User: What surface does this minibinder cover on its target, a TetR family transcriptional regulator from Actinomycetes?

Target: MFTTYTSFGEGVKTGYHHGSLAAALIEAGLELTRAGGPDALTIRAATRLAGVSPNAAYRHFADRDALLAAVSLAIQDRMVAQMGSARPAAAPTGRELLRAVGLGYIRFALAEPGWFTVAFFAAPSETARAAPFLALQQALDAMVTGGELSRDRRTDAEWPCWSAVHGFAGLALQGPLRGADPATLERLAERAVDDIIAGATRSAGSPSDPSSPRPSSSPGR

Starting binder: DDDDDEEYARRFFRRERARIELGRANKAIYDRIVALYNENGGGGNPELRRLFAAAMVQLYLSYVADFAYFNALDELDRQLHAAENQ

In silico complex, binder last:
Amino acid sequence: MFTTYTSFGEGVKTGYHHGSLAAALIEAGLELTRAGGPDALTIRAATRLAGVSPNAAYRHFADRDALLAAVSLAIQDRMVAQMGSARPAAAPTGRELLRAVGLGYIRFALAEPGWFTVAFFAAPSETARAAPFLALQQALDAMVTGGELSRDRRTDAEWPCWSAVHGFAGLALQGPLRGADPATLERLAERAVDDIIAGATRSAGSPSDPSSPRPSSSPGR
Amino acid sequence: DDDDDEEYARRFFRRERARIELGRANKAIYDRIVALYNENGGGGNPELRRLFAAAMVQLYLSYVADFAYFNALDELDRQLHAAENQ
């Protein structure tokens, strides 16, 4: 699904002057929603912060929800930065990348609850296929090319992986894990992610594809 | 001051555009790697399989690193811009 993430560019007019105003409104939306979540974003608040009139803003965004959708895409781009390895390995495995995606998703939710709520609860649903989804796909296909995940198990693997970390984030932000100390949240997040990876790969070391590399590239480097 | 705000907005816009182009380019390369892997019967010989795995890992690492770089530049630019308005 190549193009689910590019609607931001088309919604943000491409002209020199038009691009700058739309970008200023998105920057204002990022600032407002970071502190106050989706309810902090209004056209009036964004235009006041950007120093422009509401009439000028309506030329770029039909309504508040259009601006919120653009802000959601910008938030999701910023989430991708949290999907890096905290400690670089000489040659990380696909499994290690998938772990980084899963933990990065949860850590972003915990570090940026206002932004996370905009991106994954409040904004229109098609924004859910933005940059973090591509990172997830790349990690899964690194597992396939590395022999850690069979092609039949790869099919639709995004959905159980995403469901698990989204559900964890929901429990941490709005459910029984709200208020748990950071060390407890981290430990539980690691277990949730490690368990979903194990489930995804339960048939993965399959000898049924003799051309697949053996998982001799262990993560223990 | 208005010129400073306009220049800040233009720098922010360029970084937002760069993020979009990063994703588009990365997606195109990803699709090509996947297609070649499948066209070669799941990677072909063991040497090719190792190259496919390495390529996919490096594509992911560069993707995440570039977004981290843009996030750092956003924060630096934001802090410098805020300091100018004090």

Expert: Its two helices cover a hydrophobic patch including target V80, L97, V101, L134 and A135, bordered by charged D77, R78 and D141, and extend toward S20 and E27. All structures and binding effects here are computed, not measured.

User: Binder Y30 hydrogen-bonds to target D141, Y63 to target A131's backbone, and F67 touches target D77 and V80. What do Y30->N, Y63->F and F67->Y do?

Expert: This candidate outperforms the start in silico and becomes the baseline for further mutations. N30 keeps its hydrogen bond, F63 loses its bond but retains its hydrophobic contacts, and Y67 adds target A131. Improved packing may contribute, though no mutation is isolated.

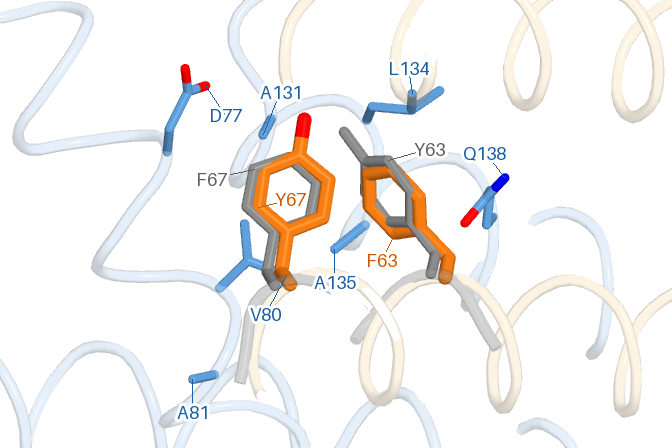
Y63->F and F67->Y near target V80 and A131, with old side chains gray, new ones orange and target residues blue. The close-ups each come from a single predicted structure, whose polar contacts are dashed; the text goes by what most predictions agree on, which may be fewer bonds.

User: What about E6->R, F12->L, E16->R and L59->R? E6 has no stable partner, F12 touches target A23 and E27, E16 pairs with target R78, and L59 meets target Q138.

Expert: The candidate ranks worse. L12 loses target A23, R16 trades its salt bridge for contact with target I26, and R59 only grazes its partner. Lost packing and charge pairing probably matter.

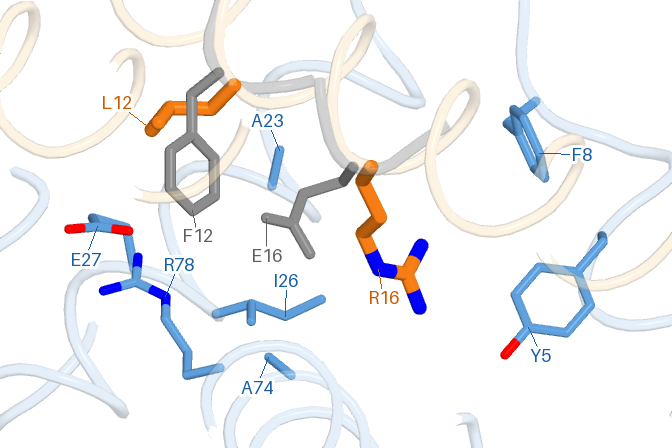
E16->R and F12->L near target A23, I26, E27 and R78.

User: And F13->D, E16->K and N38->P? F13 rests on target G19 and A23, E16 has its salt bridge, and N38 brushes target R151.

Expert: It ranks far worse, with no reliable placement. Lysine may repel target R78, and proline may disrupt the binder's first helix.

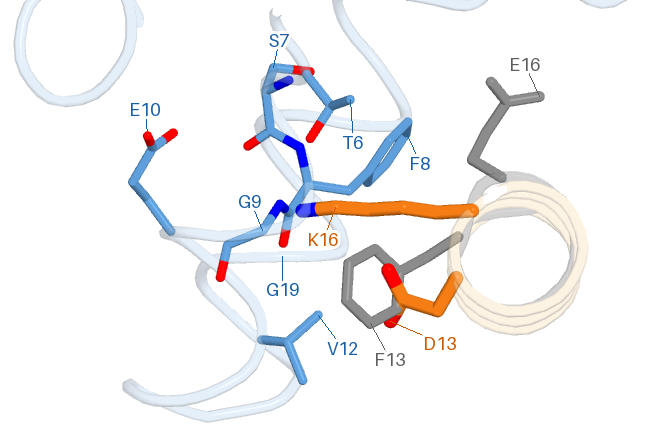
F13->D and E16->K overlaid on the baseline pose, near target F8 and G19.

User: N26 grazes target L134 and Q138, V57 contacts target P92 and L97, and A68 meets target A81. How do N26->Q, V57->F and A68->V fare?

Expert: They underperform badly in silico, leaving the binding geometry uncertain. All three add bulk, so crowding is plausible.

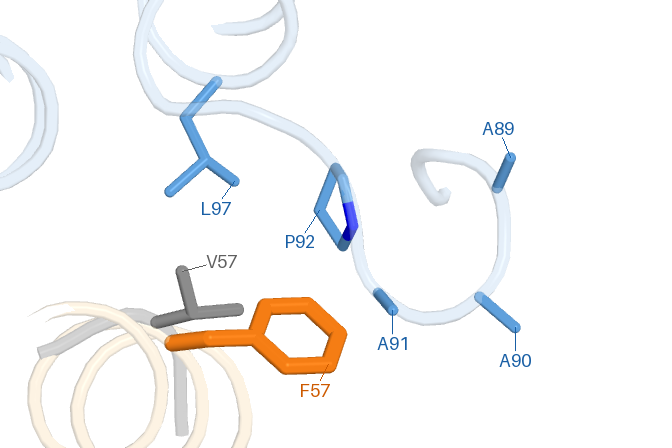
V57->F near target P92 and L97.

User: What of F13->L, K27->R and L59->N? The originals touch target G19 and A23, L134, and Q138, respectively.

Expert: The ranking is essentially unchanged, so the baseline stays. L13 adds target S20, R27 keeps its partner, and N59 nearly loses contact. These positions may be tolerant, or the effects may cancel.

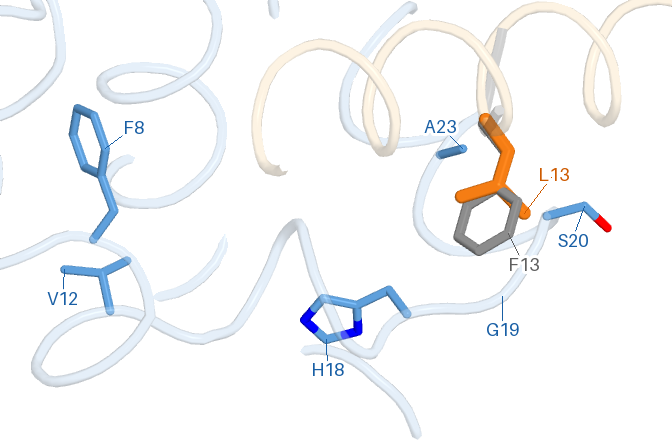
F13->L near target G19, S20 and A23.

User: Consider K27->F, N30->S, M56->A and L61->N. K27 touches target L134, N30 bonds to target D141, M56 covers target D141, A142 and T145, and L61 meets target P92.

Expert: This candidate ranks far worse and lacks a dependable pose. Shortening residues 30 and 56 and making 61 polar probably strips away useful contacts.

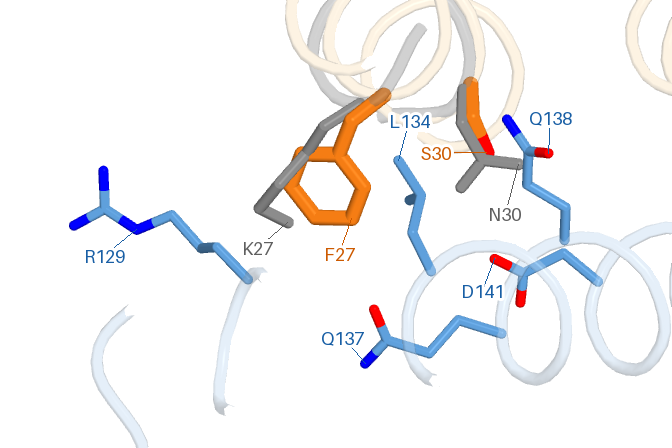
K27->F and N30->S overlaid on the baseline pose, near target L134 and D141.

User: And E16->Q, R19->S, F63->W and Y67->E? The first two sit by target D77 and R78, while both rings touch target V80 and A131.

Expert: In silico it underperforms heavily. Its placement is unresolved, but glutamine cannot form a salt bridge, tryptophan may crowd the patch, and glutamate may repel target D77.

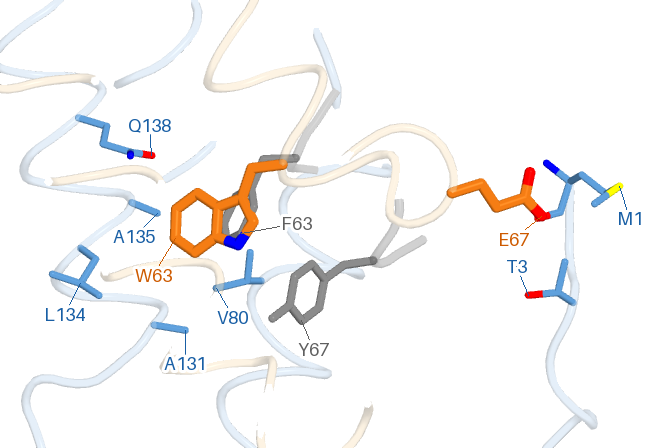
F63->W and Y67->E near target V80, A131 and L134.

User: E6 lacks a steady partner, R10 touches target Y16, and Y67 spans target D77, V80 and A131. What follows from E6->A, R10->L and Y67->R?

Expert: The ranking is far worse, and no trustworthy pose emerges. Arginine could in principle pair with target D77, but may replace the ring's packing poorly.

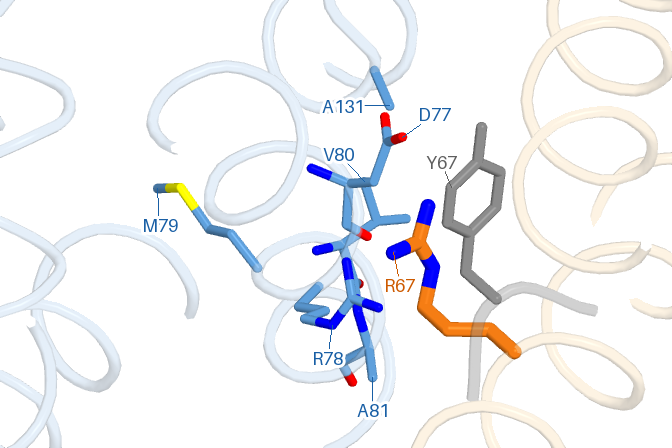
Y67->R overlaid on the baseline pose, near target D77, R78 and V80.

User: How about M56->F, F63->L and N71->D? M56 lies against target A142 and its neighbors, F63 covers the hydrophobic patch, and N71 bonds to target R78's backbone.

Expert: Together they rank far worse. With no credible pose, contacts cannot explain why, though reshaping two packing residues may spoil the fit.

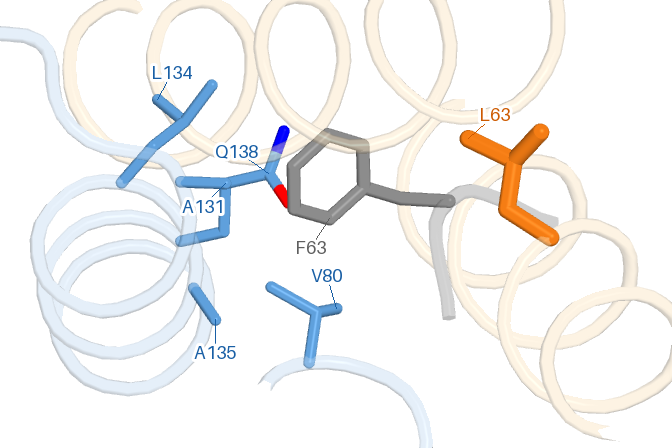
F63->L overlaid on the baseline pose, near target V80, L134 and A135.

User: What about F13->E, G23->L, V34->M and Y60->F? F13 touches target G19 and A23, G23 skims target L134, V34 meets target D141, and Y60 bonds to target M83's backbone.

Expert: This candidate ranks better and becomes the baseline. E13 hydrogen-bonds to target S20, L23 covers target A130, A131 and L134, and M34 adds target V144 and T145. F60 loses its bond but stays against target L97, V101 and A135. Broader coverage plausibly helps, although the contributions cannot be separated.

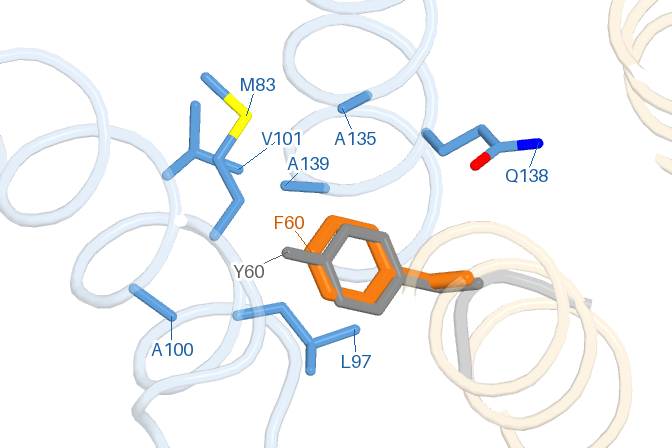
Y60->F near target M83, L97, V101 and A135.

User: And R10->L, R19->K and Y37->R? R10 brushes target Y16 and S20, R19 touches target D77, and Y37 lies on target V144 and T145, bonding to the former's backbone.

Expert: The candidate underperforms sharply in silico, without a convincing placement. Losing tyrosine's packing and hydrogen bond is one possible cause.

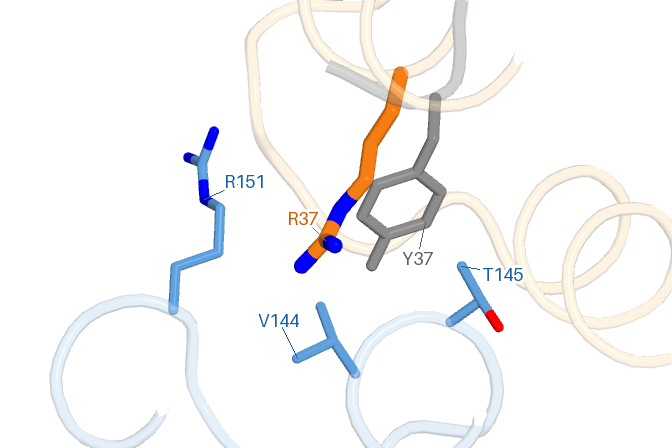
Y37->R overlaid on the baseline pose, near target V144, T145 and R151.

User: D2 has no lasting contact, F12 touches target A23 and E27, and Y67 meets target D77, V80 and A131. What do D2->N, F12->K and Y67->I do?

Expert: They rank worse. K12 gains a salt bridge with target E27, but I67 loses target A131, and binder E13 loses a bond to target S20. The new charge pair may not repay those losses.

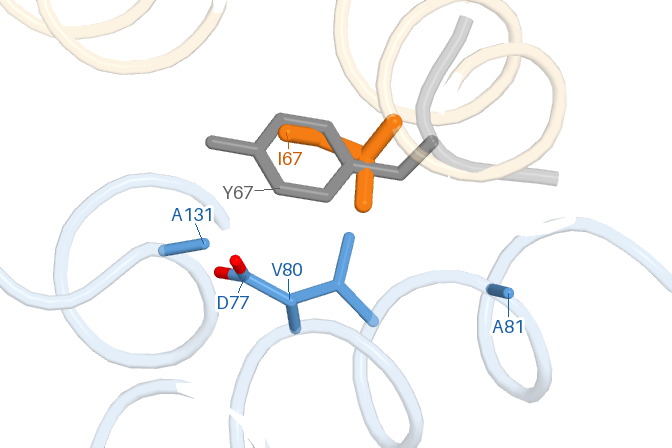
Y67->I near target D77, V80 and A131.

User: Consider D2->K, V64->F, N71->E and D74->K. D2 is unpartnered, V64 touches target M83 and G84, and N71 and D74 engage target R78 by hydrogen bond and salt bridge, respectively.

Expert: This ranks far worse. F64 adds contacts and E71 pairs with target R78, but the backbone bond disappears and K74 puts positive charge beside that arginine. Repulsion or crowding may outweigh the gains.

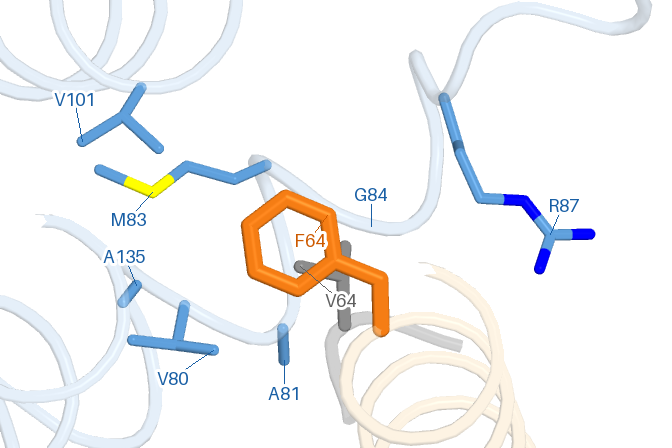
V64->F near target V80, M83, G84 and A135.

User: What of R19->Y, K27->M and A68->I, at positions touching target D77, L134 and A81, respectively?

Expert: They underperform by a wide margin in silico. Y19 hardly reaches its partner, M27 adds target F2, and I68 adds target G84. The binder shifts, and its Y8 and F12 lose target E27, perhaps because bulk at 68 displaces the helices.

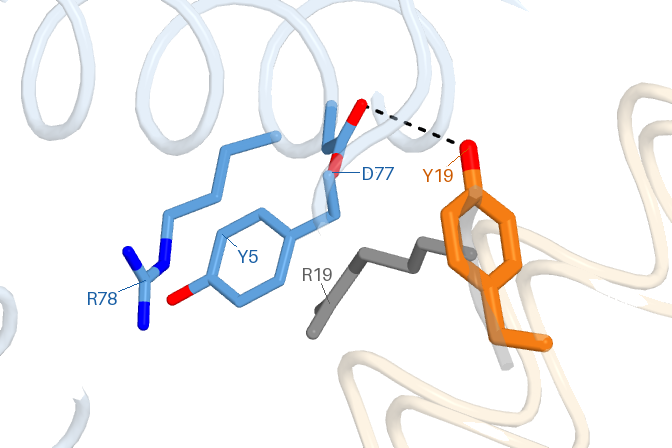
R19->Y near target D77 and R78.

User: And M34->Q, R49->D, F63->L and A68->K? M34 spans target D141, V144 and T145, R49 grazes target T145, F63 covers the hydrophobic patch, and A68 meets target A81.

Expert: The candidate ranks far worse. Q34 loses target V144 and T145, and L63 loses target V80 and A131, while K68 adds target S85. Reduced hydrophobic packing is a likely cause.

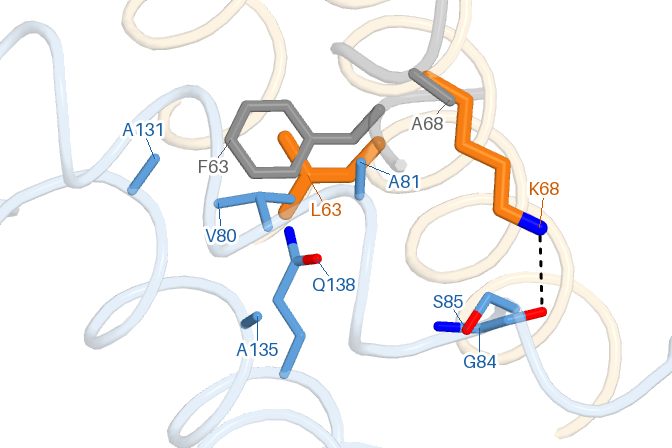
F63->L and A68->K near target V80, A81, S85 and A131.

User: Which design ranks best overall?

Expert: The one carrying F13->E, G23->L, Y30->N, V34->M, Y60->F, Y63->F and F67->Y. It ranks far better than the start, with a confidently predicted interface.

Its sequence: DDDDDEEYARRFERRERARIELLRANKAINDRIMALYNENGGGGNPELRRLFAAAMVQLFLSFVADYAYFNALDELDRQLHAAENQ

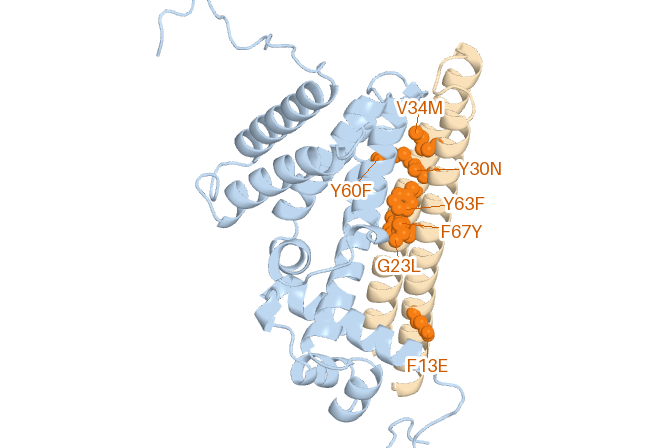
The final complex, with the target pale blue, the binder pale orange and side chains differing from the start as orange spheres.

User: What does this target want from a binder?

Expert: The predictions favor an aromatic center, with binder F60, F63 and Y67 over the hydrophobic patch, extended by nonpolar L23, M34 and M56 and flanked by aromatic F12 and Y37. Around it, they favor hydrogen bonds from binder E13, N30 and N71 to target S20, D141 and R78, respectively, and acidic residues at binder 16 and 74 beside that arginine.

They disfavor positive charge at 16 or 74, extra bulk at 57, 64 or 68, and losing the rings at 12, 37, 63 or 67. Because the mutations come in groups, each single-position preference remains an inference.